# A nanobody against a TniQ family protein

The target was a TniQ family protein from Arcobacteraceae, or possibly one domain of it.

Target sequence: MISHVSRFIDLNNRKFIIRPKPEDDELLSSWLVRVARAHLTHTTSFTNMHFKEYKANIIWQRDLDIWCPDSLIKRLSFKSGYSENIIFNMTLRSLEGIIADKITGKTNTPNIRALGNYCHIKTKGGLMYCPECLKEDKIAYFRKIWRLEKHSVCYKHNINLLDRCSNCLTPLTISKSYEEKSFVYCYKCGEKIIS

Starting nanobody, numbered sequentially along the chain: QVQLVETGGGLVQAGGSLRLSCATSGFDVALYSNGWYRQAPGKERELVASIRVNGSIDYADSVKGRFTISRDNAKNTISLEMNSLKPDDTAVYYCNIIDGQNRAIDNWGQGTQVTVSS

None of these binders was made or tested, so every structure and every effect on binding is a computed prediction.

## CDR1 and its neighbours

The first mutant carried F27L in CDR1, where the nanobody's Phe27 had no lasting contact with the target. It ranked better than the starting design and became the incumbent, the design against which later mutants were compared until one displaced it. Leu27 lay against the target's Tyr155. Both side chains are hydrophobic, so the gain probably came from shape, with the branched leucine fitting where the flat ring had not.

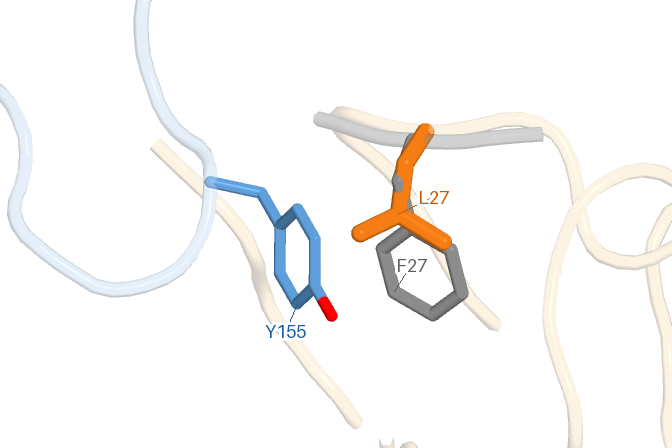
The F27L replacement beside the target's Tyr155, with the old side chain in gray, the new one in orange and target residues in blue. Each close-up shows one of several predicted models, with close polar atoms joined by dashes; some don't hold up in repeat predictions, and the text doesn't count them.

Y32W, V53K and Q101H came together, one in each CDR. Tyr32 had rested on the target's Ile145 and Tyr155, while Val53 only grazed its Asp24 and Lys144. Gln101 had touched target Asp137 and Tyr141 and hydrogen-bonded to the backbone of Lys138 and Ile139. This mutant ranked far worse, and could not be placed on the target with any confidence. A bulkier ring, a positive charge near Lys144 and lost hydrogen bonds were all possible causes, but they could not be separated.

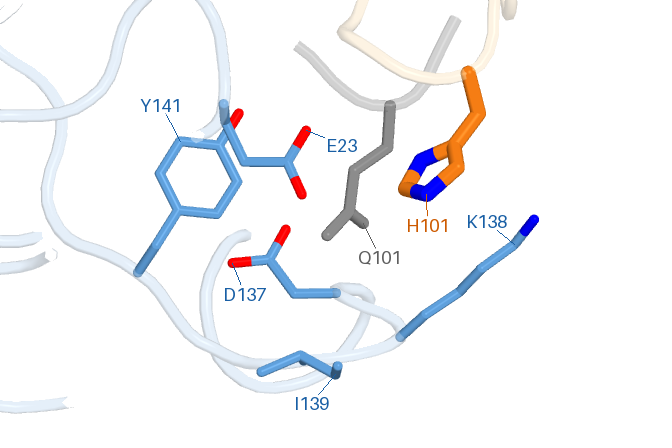
Q101H, overlaid on the incumbent's pose, with target residues Glu23, Asp137, Lys138, Ile139 and Tyr141.

D28F replaced a CDR1 aspartate that just brushed the target's Ile98. The result ranked far worse than the incumbent. Phe28 found no stable partner, and elsewhere the nanobody's Leu31 lost target Ile98 and its Gln101 lost target Tyr141. In this version of the loop, the ring apparently disturbed existing contacts without adding any.

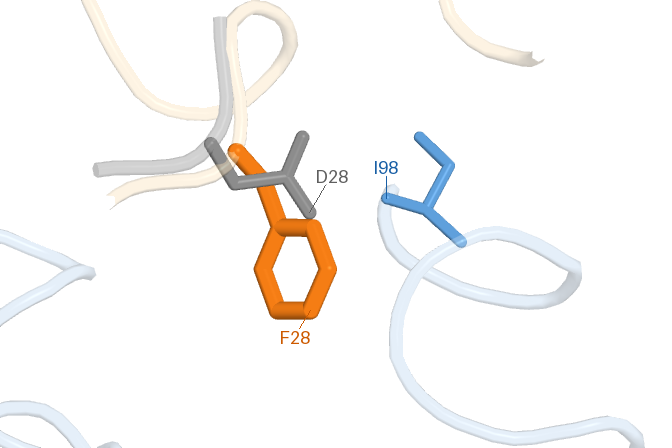
D28F beside the target's Ile98.

Another mutant combined D28F with Y32I and S33N. In the incumbent, Asp28 still skimmed target Ile98, Tyr32 lay on Ile145 and Tyr155, and Ser33 hydrogen-bonded to Asp24. The combination ranked better, and all three replacements were carried forward.

The nanobody had shifted on the target. Phe28 now nestled against Ile99 and Leu148, Ile32 kept Tyr155, and Asn33 hardly reached Asp24. The nanobody's Leu31 traded Ile98 and Ile99 for Lys144 and Ile145, its Val53 gained Asp25, and its Asn54 left Asn89. Since D28F alone had been harmful, one or both of the accompanying replacements probably allowed a pose in which the ring could reach a hydrophobic surface.

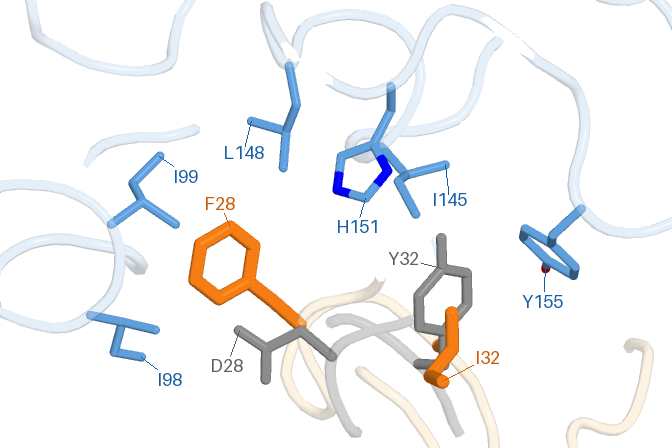
Y32I and D28F among the target's Ile98, Ile99, Ile145, Leu148, His151 and Tyr155.

## The surface around Tyr155

G26V and A30Q in CDR1 were joined by I97L in CDR3. Gly26 had made no persistent contact, Ala30 had sat against the target's Ile98, and Ile97 against its Tyr155. The mutant ranked about level with the incumbent, which was retained.

Val26 and Leu97 both met Tyr155, and Gln30 stayed on Ile98. The nanobody's Gln1 gained a backbone hydrogen bond to target Asn158. Its Leu27 left Tyr155 for Lys150 and a backbone hydrogen bond to His151, while its Leu31 lost Lys144 and Ile145. The gains and losses seem to have cancelled.

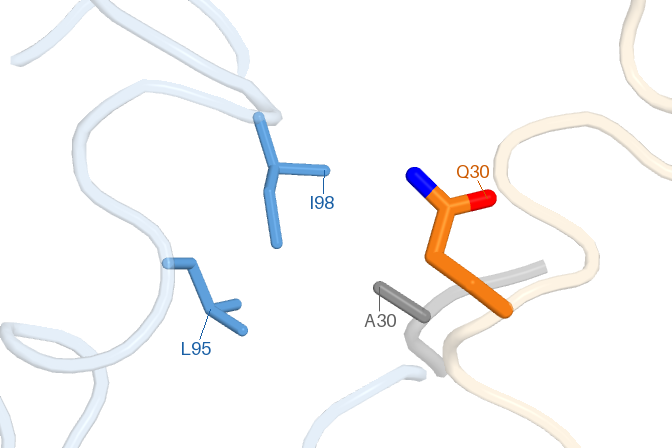
A30Q with the target's Leu95 and Ile98.

L27R put a long, charged side chain in place of the leucine lying on target Tyr155. It ranked worse and was dropped. Arg27 scarcely touched the tyrosine. Taken with the earlier phenylalanine, this suggested that the position suited a medium-sized aliphatic side chain better than a ring or a charge.

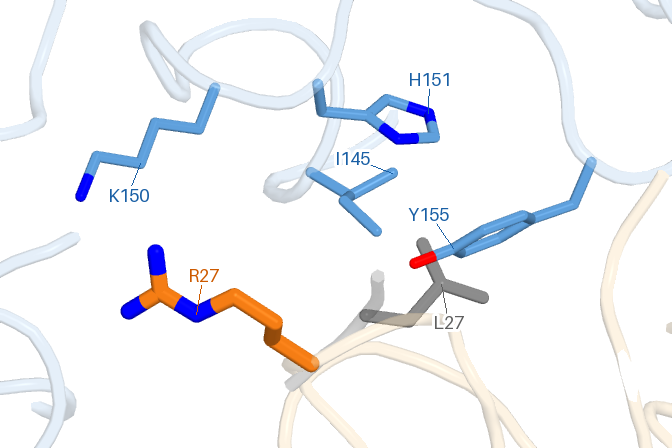
L27R near the target's Ile145, Lys150, His151 and Tyr155.

## The hydrophobic patch facing CDR1

L31R changed a leucine that sat among the target's Leu95, Lys144, Ile145 and Leu148. Against the incumbent it ranked far worse, and no reliable pose emerged. These surroundings were largely nonpolar, and their one charge was positive. Arginine would probably have had to shed water there with no acidic partner to compensate.

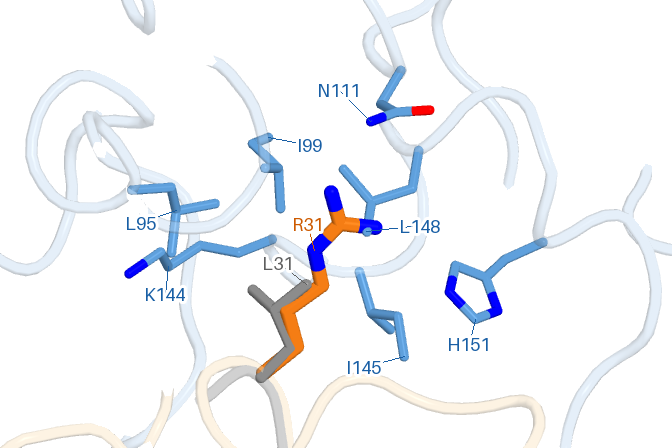
L31R, overlaid on the incumbent's pose, with target residues including Leu95, Lys144, Ile145 and Leu148.

F28D restored the original aspartate in place of the ring that lay on target Ile99 and Leu148. This reversion ranked worse. Asp28 made only a glancing contact with His151. The nanobody's Leu31 picked up His151 but lost Lys144, its Val53 lost Asp25, and its Asn54 lost a hydrogen bond to Asp24. Phenylalanine therefore contributed once Ile32 and Asn33 were present, probably by covering nonpolar surface and steadying the pose. The same side chain had been harmful in one background and helpful in another.

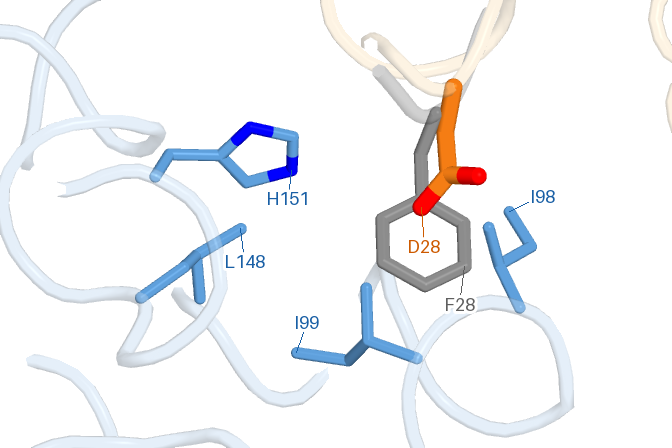
F28D with the target's Ile98, Ile99, Leu148 and His151.

N34L altered a CDR1 residue that had no regular contact with the target. The mutant ranked better and took over as the incumbent. Leu34 made no such contact either, so the interface did not explain the gain. Better packing within the nanobody, supporting the loop, was one possibility.

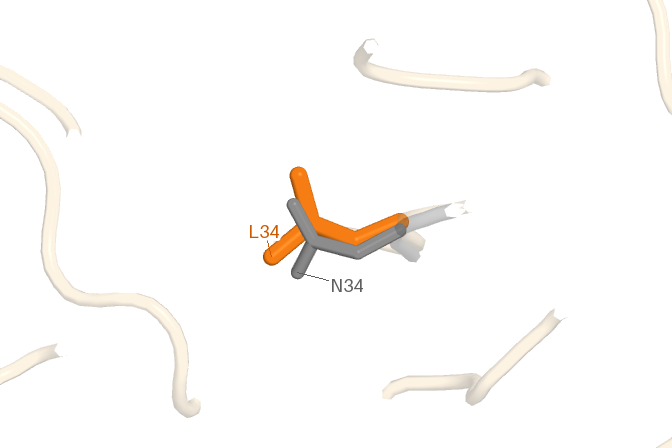
N34L, with no target residue close enough to be drawn.

F28T, I32F and I105V were tried together. Phe28 had covered the target's Ile99 and Leu148, Ile32 had touched its Tyr155, and Ile105 in CDR3 had leaned on its Lys156. The three yielded a mutant that ranked far worse.

The pose shifted, and Thr28 only brushed Ile98 and His151. Phe32 reached Ile145, His151 and Tyr155, and Val105 touched Tyr155 and Lys156. However, the nanobody's Leu27 lost Tyr155, and its Leu31 lost Lys144 and Leu148. The new contacts apparently did not make up for the loosened patch, although no single replacement could be blamed.

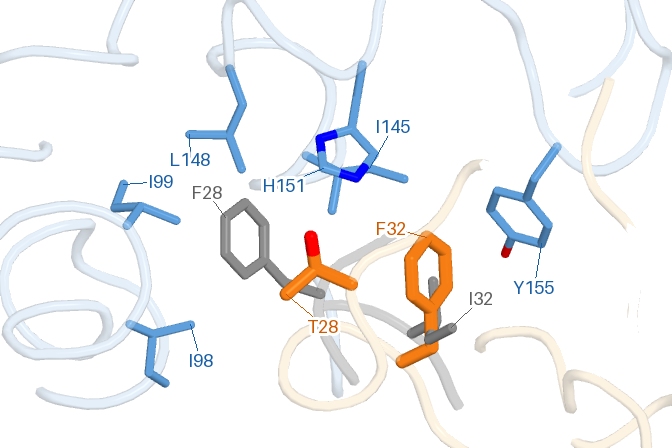
I32F and F28T among the target's Ile98, Ile99, Ile145, Leu148, His151 and Tyr155.

## CDR2 and the acidic loop

R52H replaced the CDR2 arginine that lay against the target's Asp24 and formed a salt bridge with it. The histidine version ranked worse. His52 still touched Asp24 and hydrogen-bonded to it, but histidine is shorter and mostly uncharged at neutral pH, and the lost ion pair was the likely cost. In CDR3, Asp99 also lost its salt bridge to target Lys156, while Arg103 was no longer close to that like charge.

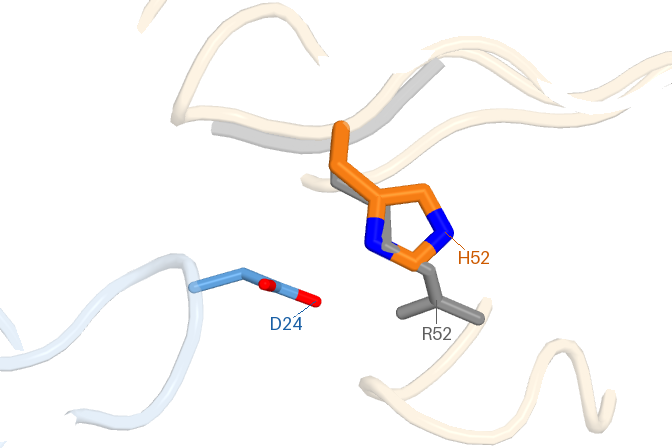
R52H beside the target's Asp24.

R52G, V53N and D99T changed three contacts at once. Arg52 had paired with target Asp24, Val53 had rested on Asp25, and the nanobody's Asp99 had formed a salt bridge with Lys156. Far worse was how this mutant ranked.

Gly52 and Asn53 held no contacts, and Thr99 merely lay against Lys156. As the pose moved, the nanobody's Gly26 gained a backbone hydrogen bond to Tyr155 and its Phe28 met Asn111 and Lys150. Its Leu31 lost Lys144 and Leu148, and its Asn54 lost a backbone hydrogen bond to Asp24. Removing both salt bridges plausibly loosened the complex, though the shares of the three replacements were unknown.

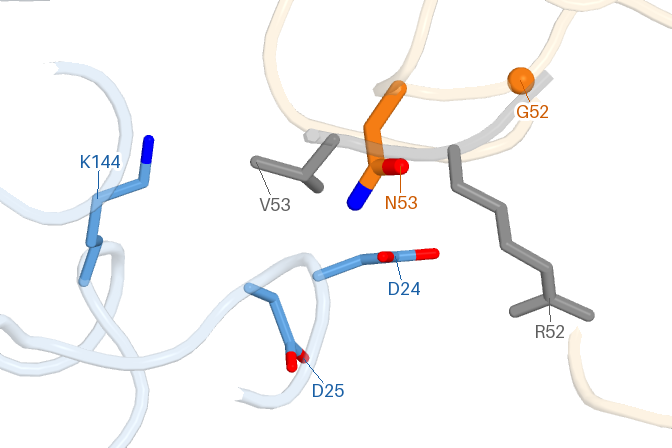
V53N and R52G with the target's Asp24, Asp25 and Lys144.

## The nonpolar contacts of CDR1 and CDR3

L31G removed the side chain seated among the target's Leu95, Lys144, Ile145 and Leu148. The mutant ranked far worse, and its position on the target could not be predicted with confidence. Glycine would have left the site empty and the loop more flexible. Since arginine had fared similarly, the site seemed to need filling with something nonpolar.

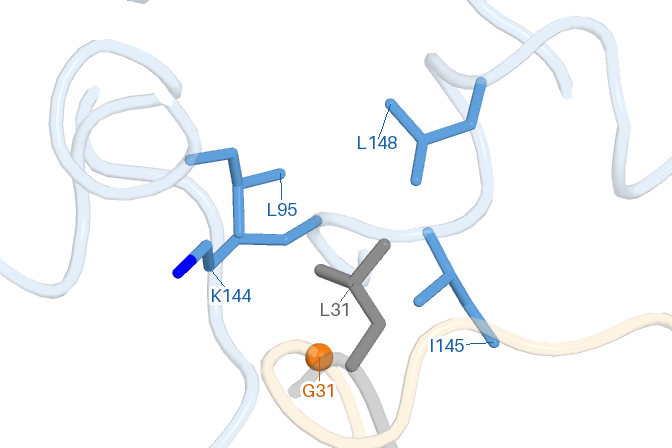
L31G with the target's Leu95, Lys144, Ile145 and Leu148.

I97G took away the CDR3 side chain that lay on target Tyr155. It ranked far below the incumbent. Gly97 no longer engaged the target, the nanobody's Leu27 also lost Tyr155, and its Asn54 lost the backbone hydrogen bond to Asp24. Ile97 probably supported a cluster of side chains around the tyrosine. Leucine, tolerated here in an earlier combination, had preserved that bulk.

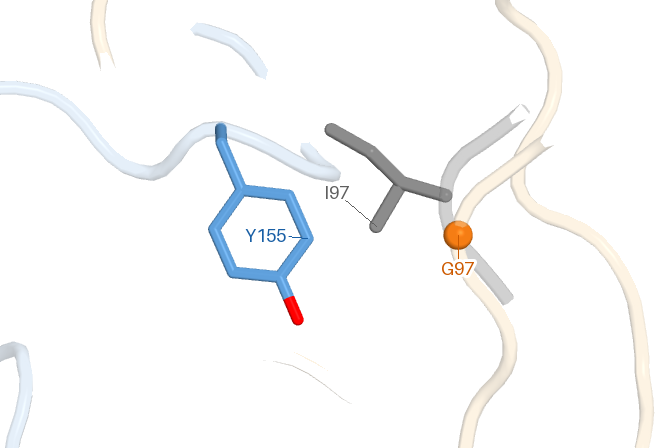
I97G beside the target's Tyr155.

F28L, A30V and D99E each kept the general chemistry of the residue replaced. Phe28 had lain on target Ile99 and Leu148, Ala30 on Ile98, and Asp99 had been paired with Lys156. Together they ranked far worse.

Leu28 only skimmed Ile98, Ile99 and His151, while Val30 touched Leu95 and Ile98. Glu99 met Lys156 without forming a salt bridge, and the nanobody's Ile105 lost that lysine. The individual effects were not isolated, but the contacts suggested that length and shape mattered even when chemical class was conserved.

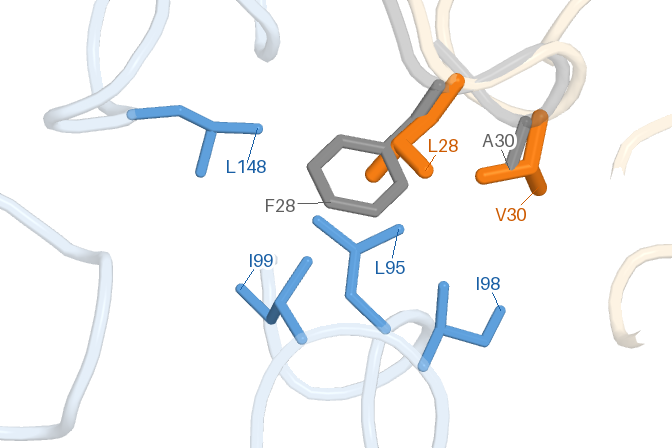
F28L and A30V among the target's Leu95, Ile98, Ile99 and Leu148.

## The whole interface

The best design overall carried F27L, D28F, Y32I, S33N and N34L. It ranked far better than the start, and its interface was predicted with confidence.

Final sequence: QVQLVETGGGLVQAGGSLRLSCATSGLFVALINLGWYRQAPGKERELVASIRVNGSIDYADSVKGRFTISRDNAKNTISLEMNSLKPDDTAVYYCNIIDGQNRAIDNWGQGTQVTVSS

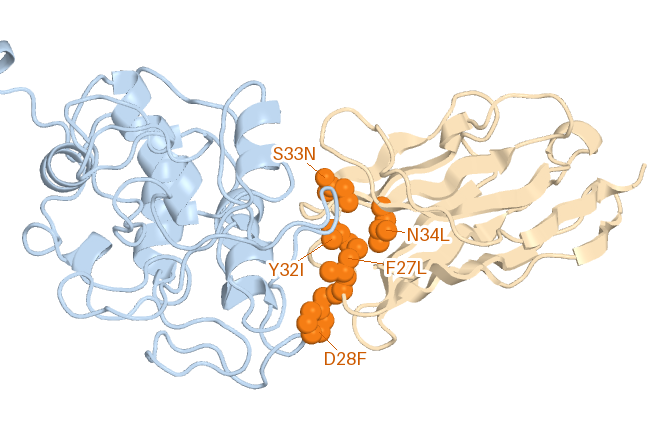
The final complex, with the target in pale blue, the nanobody in pale orange and the side chains that differ from the start as orange spheres.

The predictions favored a hydrophobic core built mainly from CDR1. Leu31 filled the site formed by the target's Leu95, Lys144, Ile145 and Leu148. Beside it, position 28 did best with phenylalanine on target Ile99 and Leu148, but only in the loop that also carried Ile32 and Asn33. The target's Tyr155 was best served by aliphatic side chains, supplied by Leu27, Ile32 and Ile97. Leucine was also preferred to asparagine at position 34, away from the contact surface.

Two charge pairs accompanied this core. The nanobody's Arg52 bridged to target Asp24, with Asn54 adding hydrogen bonds. Its Asp99 bridged to target Lys156, although Asp99 was never replaced on its own.

The predictions disfavored arginine at positions 27 and 31, glycine at 31 and 97, histidine at 52, and a return to aspartate at 28 in the reshaped loop. They also argued for caution with combinations that gained new contacts while drawing Leu31 out of its site.